Side-chain swaps in an antibody Fv against ribosomal protein bS16

Target, small ribosomal subunit protein bS16 from Magnetococcus marinus (residues unprefixed): MAVCIRLARGGKKKKPVYSVVVADKRMARDGRFLEKLGQYIPMKEGGTFAINQERYAHWISQGAKPSETVGKLVAKQQNAAEA

Starting Fv (heavy chain H: and light chain L:, each numbered sequentially): VH: EVQLVESGGGLVQPGGSLRLSCAASGFTFSDYLMNWVRQAPGKGLEWVGEISNKFNGYTTHYAESVKGRFTISRDDSKNSLYLQMNSLKTEDTAVYYCARIPRVKFEDDDEDERDNPWGQGTTVTVSS VL: DIVMTQTPLSLSVTPGQPASISCKSSQSLVNQFGADSLNWVLQKPGQSPQRLIYEADYRFSGVPDRFSGSGSGTDFTLKISRVEAEDVGVYYCMQILTGVTFGQGTKLEIK

Here is the predicted structure of the unmutated complex.
Amino acid sequence: MAVCIRLARGGKKKKPVYSVVVADKRMARDGRFLEKLGQYIPMKEGGTFAINQERYAHWISQGAKPSETVGKLVAKQQNAAEA
Amino acid sequence: EVQLVESGGGLVQPGGSLRLSCAASGFTFSDYLMNWVRQAPGKGLEWVGEISNKFNGYTTHYAESVKGRFTISRDDSKNSLYLQMNSLKTEDTAVYYCARIPRVKFEDDDEDERDNPWGQGTTVTVSS
Amino acid sequence: DIVMTQTPLSLSVTPGQPASISCKSSQSLVNQFGADSLNWVLQKPGQSPQRLIYEADYRFSGVPDRFSGSGSGTDFTLKISRVEAEDVGVYYCMQILTGVTFGQGTKLEIK
Repeated sequence: MAVCIRLARGGKKKKPVYSVVVADKRMARDGRFLEKLGQYIPMKEGGTFAINQERYAHWISQGAKPSETVGKLVAKQQNAAEA
Repeated sequence: EVQLVESGGGLVQPGGSLRLSCAASGFTFSDYLMNWVRQAPGKGLEWVGEISNKFNGYTTHYAESVKGRFTISRDDSKNSLYLQMNSLKTEDTAVYYCARIPRVKFEDDDEDERDNPWGQGTTVTVSS
Repeated sequence: DIVMTQTPLSLSVTPGQPASISCKSSQSLVNQFGADSLNWVLQKPGQSPQRLIYEADYRFSGVPDRFSGSGSGTDFTLKISRVEAEDVGVYYCMQILTGVTFGQGTKLEIK
């Protein structure tokens, strides 16, 4: 229940770089986290989203809750892979 | 709305002790690392120390100028932060603020960025 | 220990003119997520500090867009594009990478 998969903010306002992290919801506010799974760089042309799919699936199987944005990004990447 | 209210300031002689309190409301206090910051008359801001949340073990860190004399604690059931000051010196004379200063921001944070997460301060005077 | 150095320490500005404040750290403030752990706060006369900028260049909600932050690593700048009377006070940069360290402060006055 307490374990989440979220986007930690980095980079710059005009060039944000998000880290995809697994964290206890409360630990993350102090900057601690359990594992970094990937990176999301939003851009006008869709950006880049890279995630360790094996580690993501593992944490999901352990009950981790992805944020809405992480869930959408993973789903979008999986849909694109079938093409 | 986020509120932080300090109390417990007063006049104390050098070598004395004083305990400050900070009452928090408007946010989940137990989730946050909390800070004490002070400001001597006519001077700039000086960090005093911090205490992490329960899940990070209530770990404390202190500025060198107060290490060994000051102790930070918290009671999450009372939404309260404390500063125990021992062996007080005249240079400890200051307004003492408590402050919420998150270290990391997340894309999905529901931040009330209009709130001022600093308290209004309580004055400590160390003088004969 | 991280040392924070602000310049200038005092600034006198005609209303409507720009202002710029420099902040330098003795070591990189980039955290493990690639964010610059540098905030700016303003202390208006007789008030407690109030937040302005986080992660070097993000404005807190309610902060006017005439305030902007820039820089990375060890060199940071706060700019006010058009100074207004309500902007008077002391501006501090602060590192939050390891503990908290404030710069000396920059007093902004209207002339």

All structures and binding effects described here were predicted by computation, and none was measured.

1. H:F106Y, in CDR-H3, appeared to have little effect on predicted binding, and the starting design remained the parent sequence. Like phenylalanine, tyrosine lay against R6, A8 and A28, although it lost contact with L7. Elsewhere, H:F55 shifted from R26 to M1 and M27.

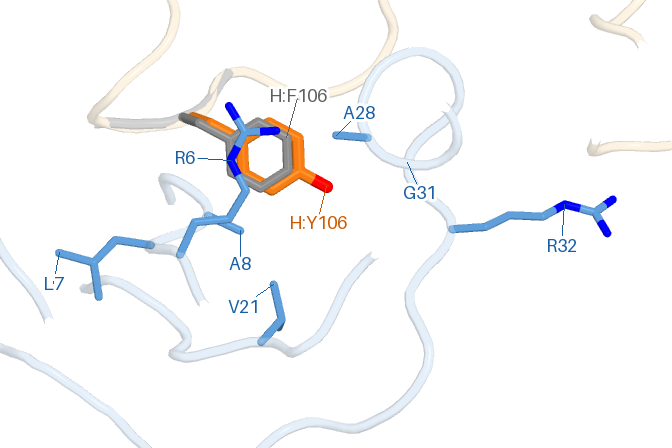
H:F106Y near target R6, L7, A8 and A28, with the old side chain gray, the new one orange and target residues blue. Each close-up shows one of several predicted models, with close polar atoms joined by dashes; the text goes by what most predictions agree on, which may be fewer bonds.

2. The predicted effect of H:D108Q, in CDR-H3, was a large reduction in target engagement, and the swap was discarded. The aspartate had formed a salt bridge with R6, which neutral glutamine cannot do. The variant could not be placed reliably on the target, suggesting that this charge pair helped anchor the loop.

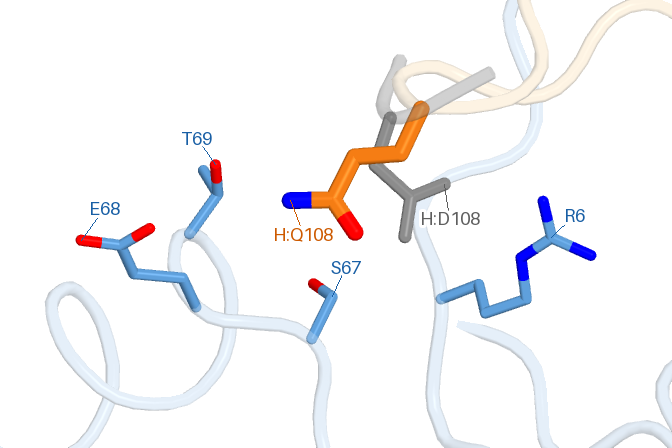
H:D108Q with target R6, S67, E68 and T69.

3. As a result of H:Y58A/H:D112E, in CDR-H2 and CDR-H3, computed affinity increased, and this variant became the parent sequence. Neither position touched the target consistently before or after, although H:F55 gained packing against D24 and M27. The benefit may have been indirect and could not be assigned to either swap.

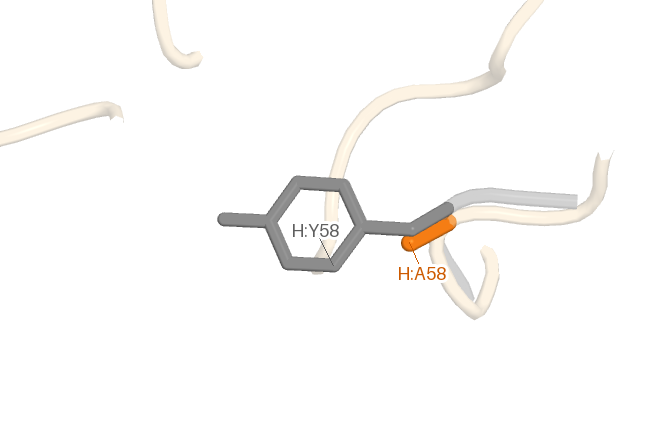
H:Y58A, with no target residue close enough to draw.

4. Under H:F55R/H:E113T, in CDR-H2 and CDR-H3, the modelled interaction was disfavoured, and the parent sequence was kept. Arginine formed a salt bridge with D24 and reached M1 but gave up M27, while threonine lost the glutamate's salt bridge to R29. Either loss could have outweighed the new contacts.

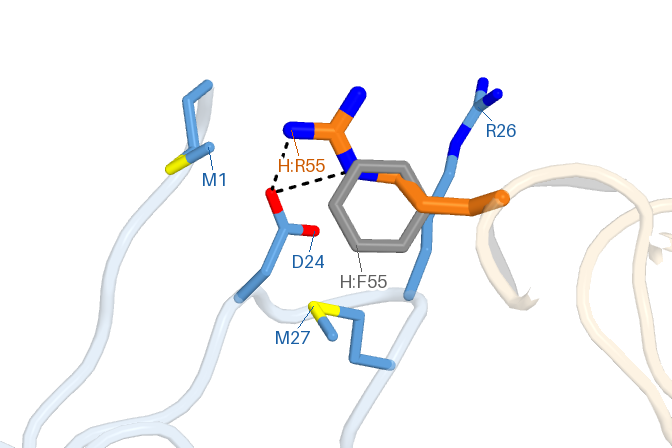
H:F55R with target M1, D24, R26 and M27.

5. With H:D110P/H:N116E included, the binder was predicted to track the parent sequence closely, and the pair was not retained. Both CDR-H3 positions lacked persistent target contacts with either residue, which may explain their tolerance. H:E107 lost its packing against T69 at no evident cost.

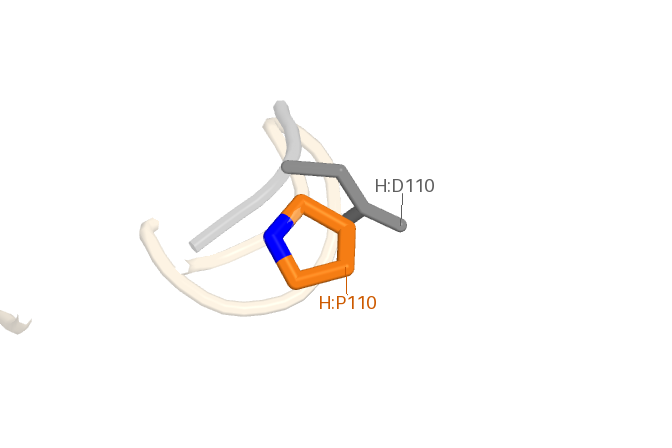
H:D110P, with no target residue within drawing distance.

6. H:E113D appeared to leave predicted binding unchanged and was not adopted. Aspartate preserved both the packing and the salt bridge with R29, so a shorter acidic side chain evidently sufficed to reach this helix residue.

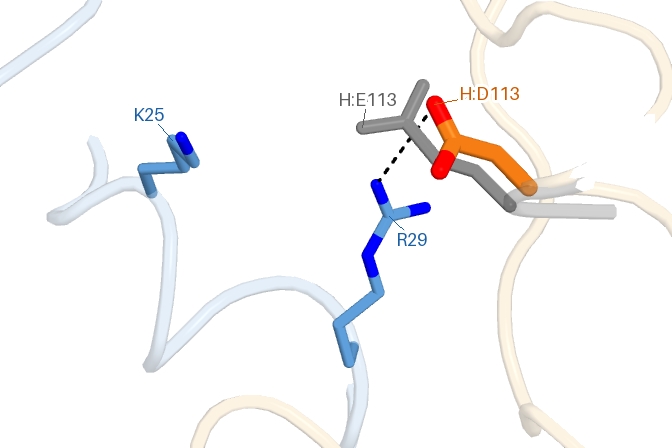
H:E113D beside target K25 and R29.

7. The computed effect of H:D108Y was a sharp fall in target engagement, and the parent sequence stood. The swap removed the carboxylate paired with R6, and no dependable bound arrangement emerged. An amide and an aromatic ring had now fared alike, pointing to loss of charge as the shared cause.

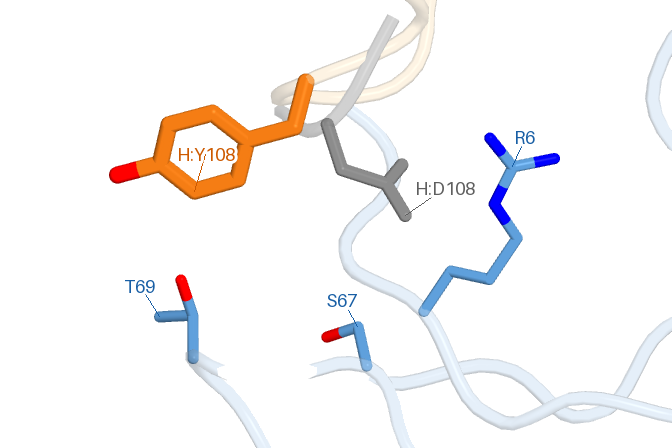
H:D108Y with target R6, S67 and T69.

8. As a result of H:F55Y, predicted affinity probably decreased, and the swap was set aside. Tyrosine kept the packing against R26 and added a hydrogen bond to it, but no longer rested on D24 or M27. H:N56 also lost its packing against R32. Accommodating the hydroxyl may have displaced the ring.

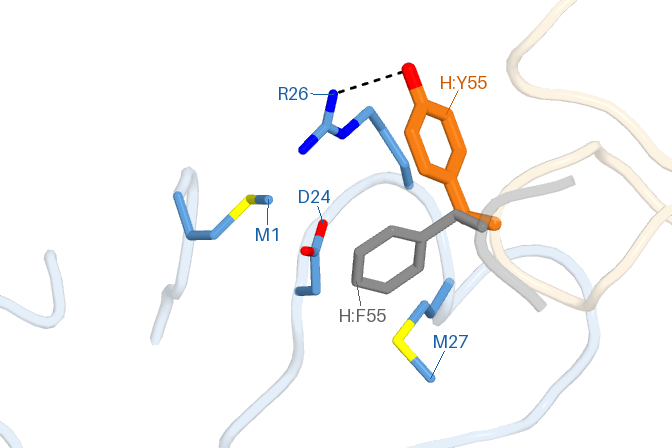
H:F55Y with target M1, D24, R26 and M27.

9. Under H:S52G/L:Y58N, in CDR-H2 and CDR-L2, the modelled interaction was slightly disfavoured, and neither swap was kept. Serine and glycine both only grazed D30. L:Y58 had lain against R9, K12 and K13, whereas asparagine packed only against K13 and hydrogen-bonded to R9. H:F55 also lost D24 and M27, leaving the source of the small penalty unresolved.

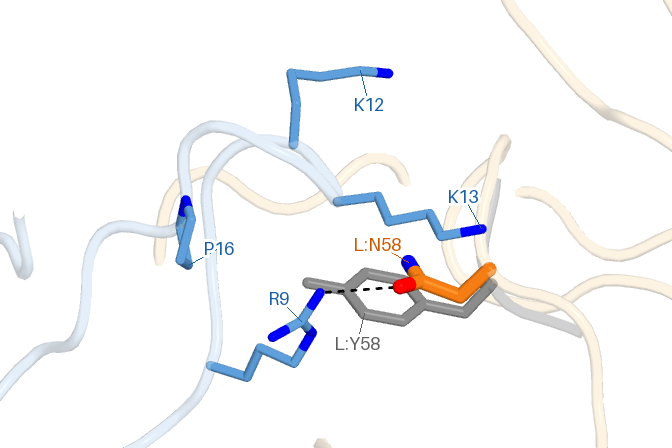
L:Y58N with target R9, K12, K13 and P16.

10. With H:V104I/H:F106Y included in CDR-H3, the binder was expected to match the parent sequence, which stayed in place. Isoleucine met G31 as valine had, its extra carbon finding no new partner. Tyrosine preserved the ring's packing and added a hydrogen bond to the A28 backbone, without a net gain for the pair.

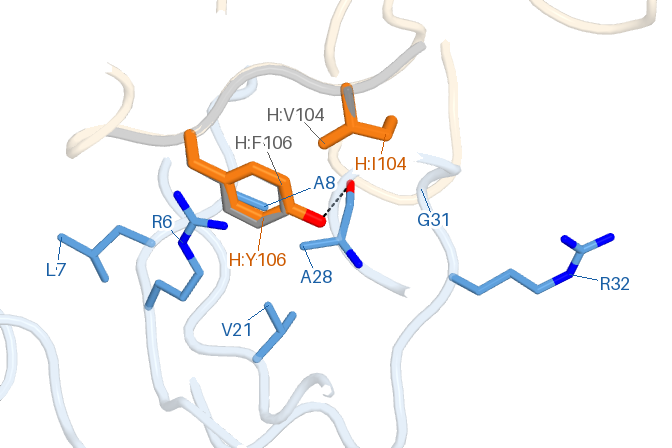
H:V104I/H:F106Y near target R6, A8, A28 and G31.

11. H:F55M/H:D109Q appeared to impair predicted binding severely and was dropped. The swaps removed the ring covering D24, R26 and M27 together with a CDR-H3 salt bridge to R6, and the resulting complex was too uncertain to interpret. The H:D108 variants made charge loss a plausible cause, but methionine could also have contributed.

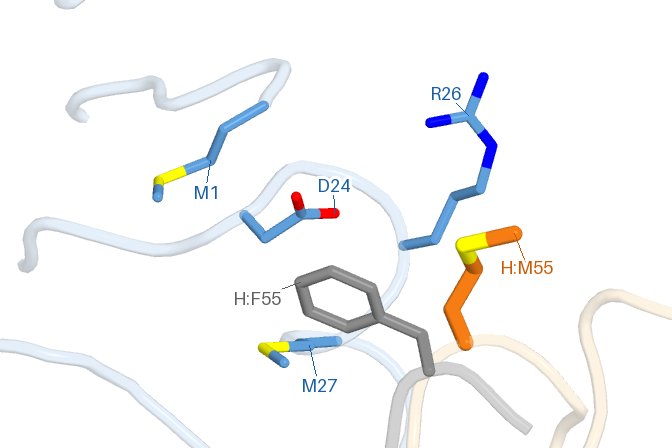
H:F55M with target M1, D24, R26 and M27.

12. The predicted effect of H:F106Y alone was improved target engagement, and the swap entered the parent sequence. The ring stayed against R6, A8 and A28, and tyrosine added a hydrogen bond to the A28 backbone. That bond, absent in variant 1, may have helped. Variant 10 had formed it without improving, however, so any benefit seemed to depend on the surrounding sequence.

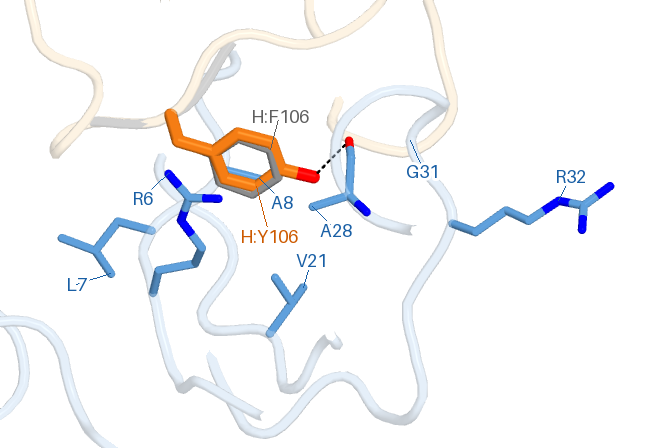
H:F106Y near target R6, A8 and A28.

13. As a result of H:N53Q/H:E107H, in CDR-H2 and CDR-H3, computed affinity decreased, and the parent sequence was retained. The longer glutamine lost asparagine's hydrogen bond to the R26 backbone. Histidine kept the main-chain bond to L7 and the packing against L7, Y18 and T69, but lacked glutamate's hydrogen bond to T69. Either missing bond might have mattered.

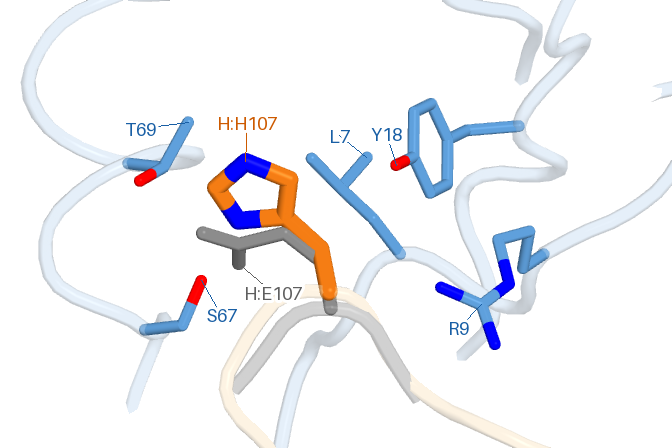
H:E107H near target L7, Y18 and T69.

14. Under H:F55Y, now alongside H:Y106, the modelled interaction was disfavoured, and the swap was again discarded. Tyrosine gained a hydrogen bond to R26 while surrendering contact with M1, D24 and M27. This supported the inference that broad packing here was worth more than an added polar contact.

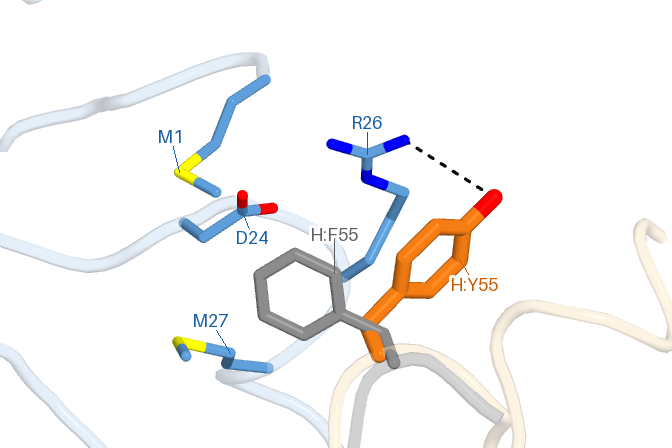
H:F55Y beside target M1, D24, R26 and M27.

15. With H:K105Y/H:Y106F included in CDR-H3, the binder was predicted to perform much like the parent sequence and did not replace it. H:Y105 kept lysine's main-chain bond to R9 and added packing there, while H:F106 lost the hydrogen bond to A28. The light chain also shed packing against R9, S19 and V21, so gains and losses may have cancelled.

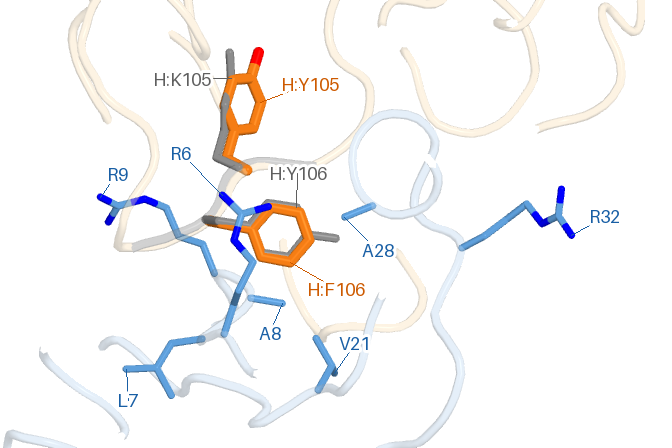
H:K105Y/H:Y106F near target R6, A8, R9 and A28.

16. L:Y58K appeared to weaken predicted binding greatly and was not carried forward. Tyrosine's packing against R9, K12 and K13 gave way to a hydrogen bond with the G11 backbone. Lysine probably suffered repulsion in this basic patch, consistent with the much milder result for the variant carrying neutral asparagine.

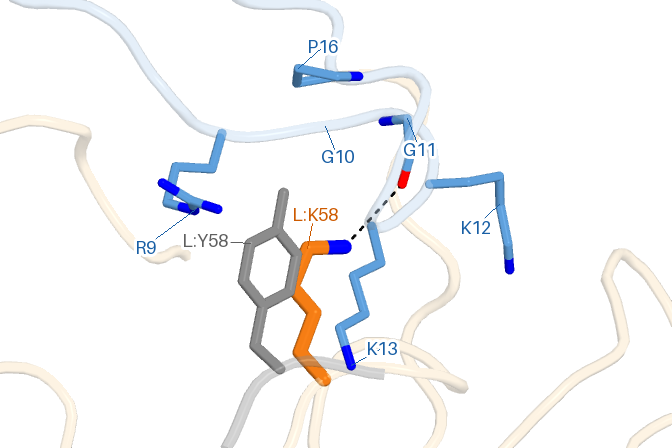
L:Y58K near target R9, G11, K12 and K13.

17. The computed effect of H:N53T was better target engagement, and this variant became the parent sequence. Threonine maintained asparagine's hydrogen bond to the R26 backbone, and H:R103 gained a main-chain bond with R29. That new bond had also appeared in variants 13 and 14, so it did not explain the gain alone. A compact polar residue may have fitted this position better than the longer glutamine.

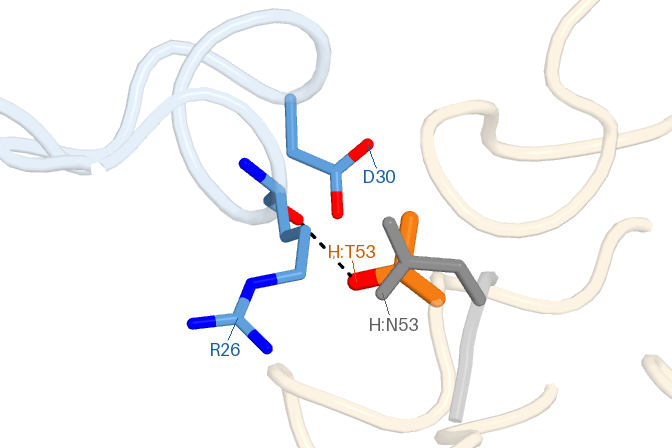
H:N53T with target R26 and D30.

18. After H:D31E/H:F55H, in CDR-H1 and CDR-H2, predicted affinity held, and the parent sequence was unchanged. Glutamate packed against R26, where aspartate had only brushed K25, R26 and R29. Histidine reproduced phenylalanine's contacts with D24, R26 and M27, suggesting that a small, more polar ring could serve there too.

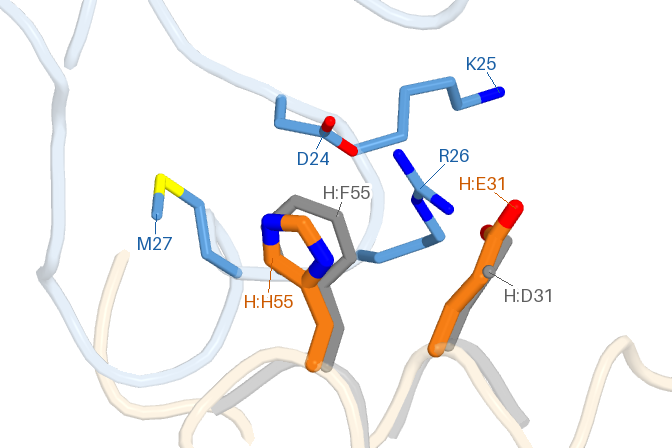
H:D31E/H:F55H with target D24, K25, R26 and M27.

The best design overall was variant 17, which carried H:N53T/H:Y58A/H:F106Y/H:D112E. Its interface was modelled with confidence, and it was predicted to bind far better than the starting Fv.

Final sequence: VH: EVQLVESGGGLVQPGGSLRLSCAASGFTFSDYLMNWVRQAPGKGLEWVGEISTKFNGATTHYAESVKGRFTISRDDSKNSLYLQMNSLKTEDTAVYYCARIPRVKYEDDDEEERDNPWGQGTTVTVSS VL: DIVMTQTPLSLSVTPGQPASISCKSSQSLVNQFGADSLNWVLQKPGQSPQRLIYEADYRFSGVPDRFSGSGSGTDFTLKISRVEAEDVGVYYCMQILTGVTFGQGTKLEIK

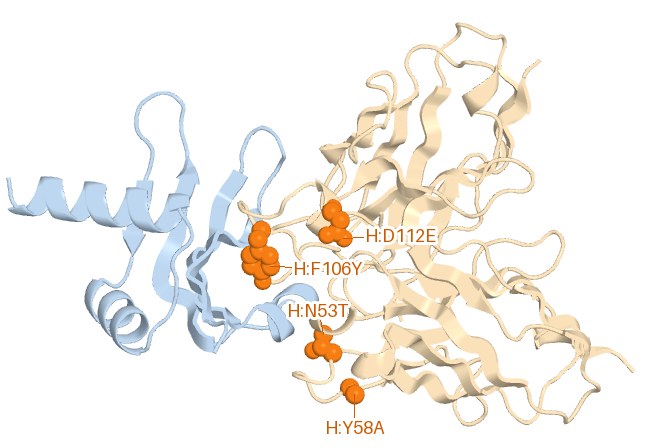
The whole final complex, with the target pale blue, the binder pale orange and side chains that differ from the start as orange spheres.

Taken together, the predictions favoured acidic CDR-H3 side chains facing the target's basic residues. The clearest case was H:D108 against R6. Support for H:D109, paired with R6 and R29, and H:E113, paired with K25 and R29, came from combined swaps, and aspartate could stand in for H:E113. Main-chain bonds from H:R103, H:K105 and H:E107 to R29, R9 and L7, respectively, also held this loop in the final model.

The predictions also favoured rings at H:106, against R6, A8 and A28; at H:55, against D24, R26 and M27; and at L:58, against R9, K12 and K13. Tyrosine matched or exceeded phenylalanine at H:106, whereas H:55 suited phenylalanine and tolerated histidine alongside H:D31E. A short hydrogen-bonding residue, threonine, was preferred at H:53, and H:Y58A/H:D112E helped as a pair without steady target contact. The swaps to avoid were those that neutralised the partners of R6, put positive charge at L:58, or traded the broad packing at H:55 for tyrosine's hydrogen bond.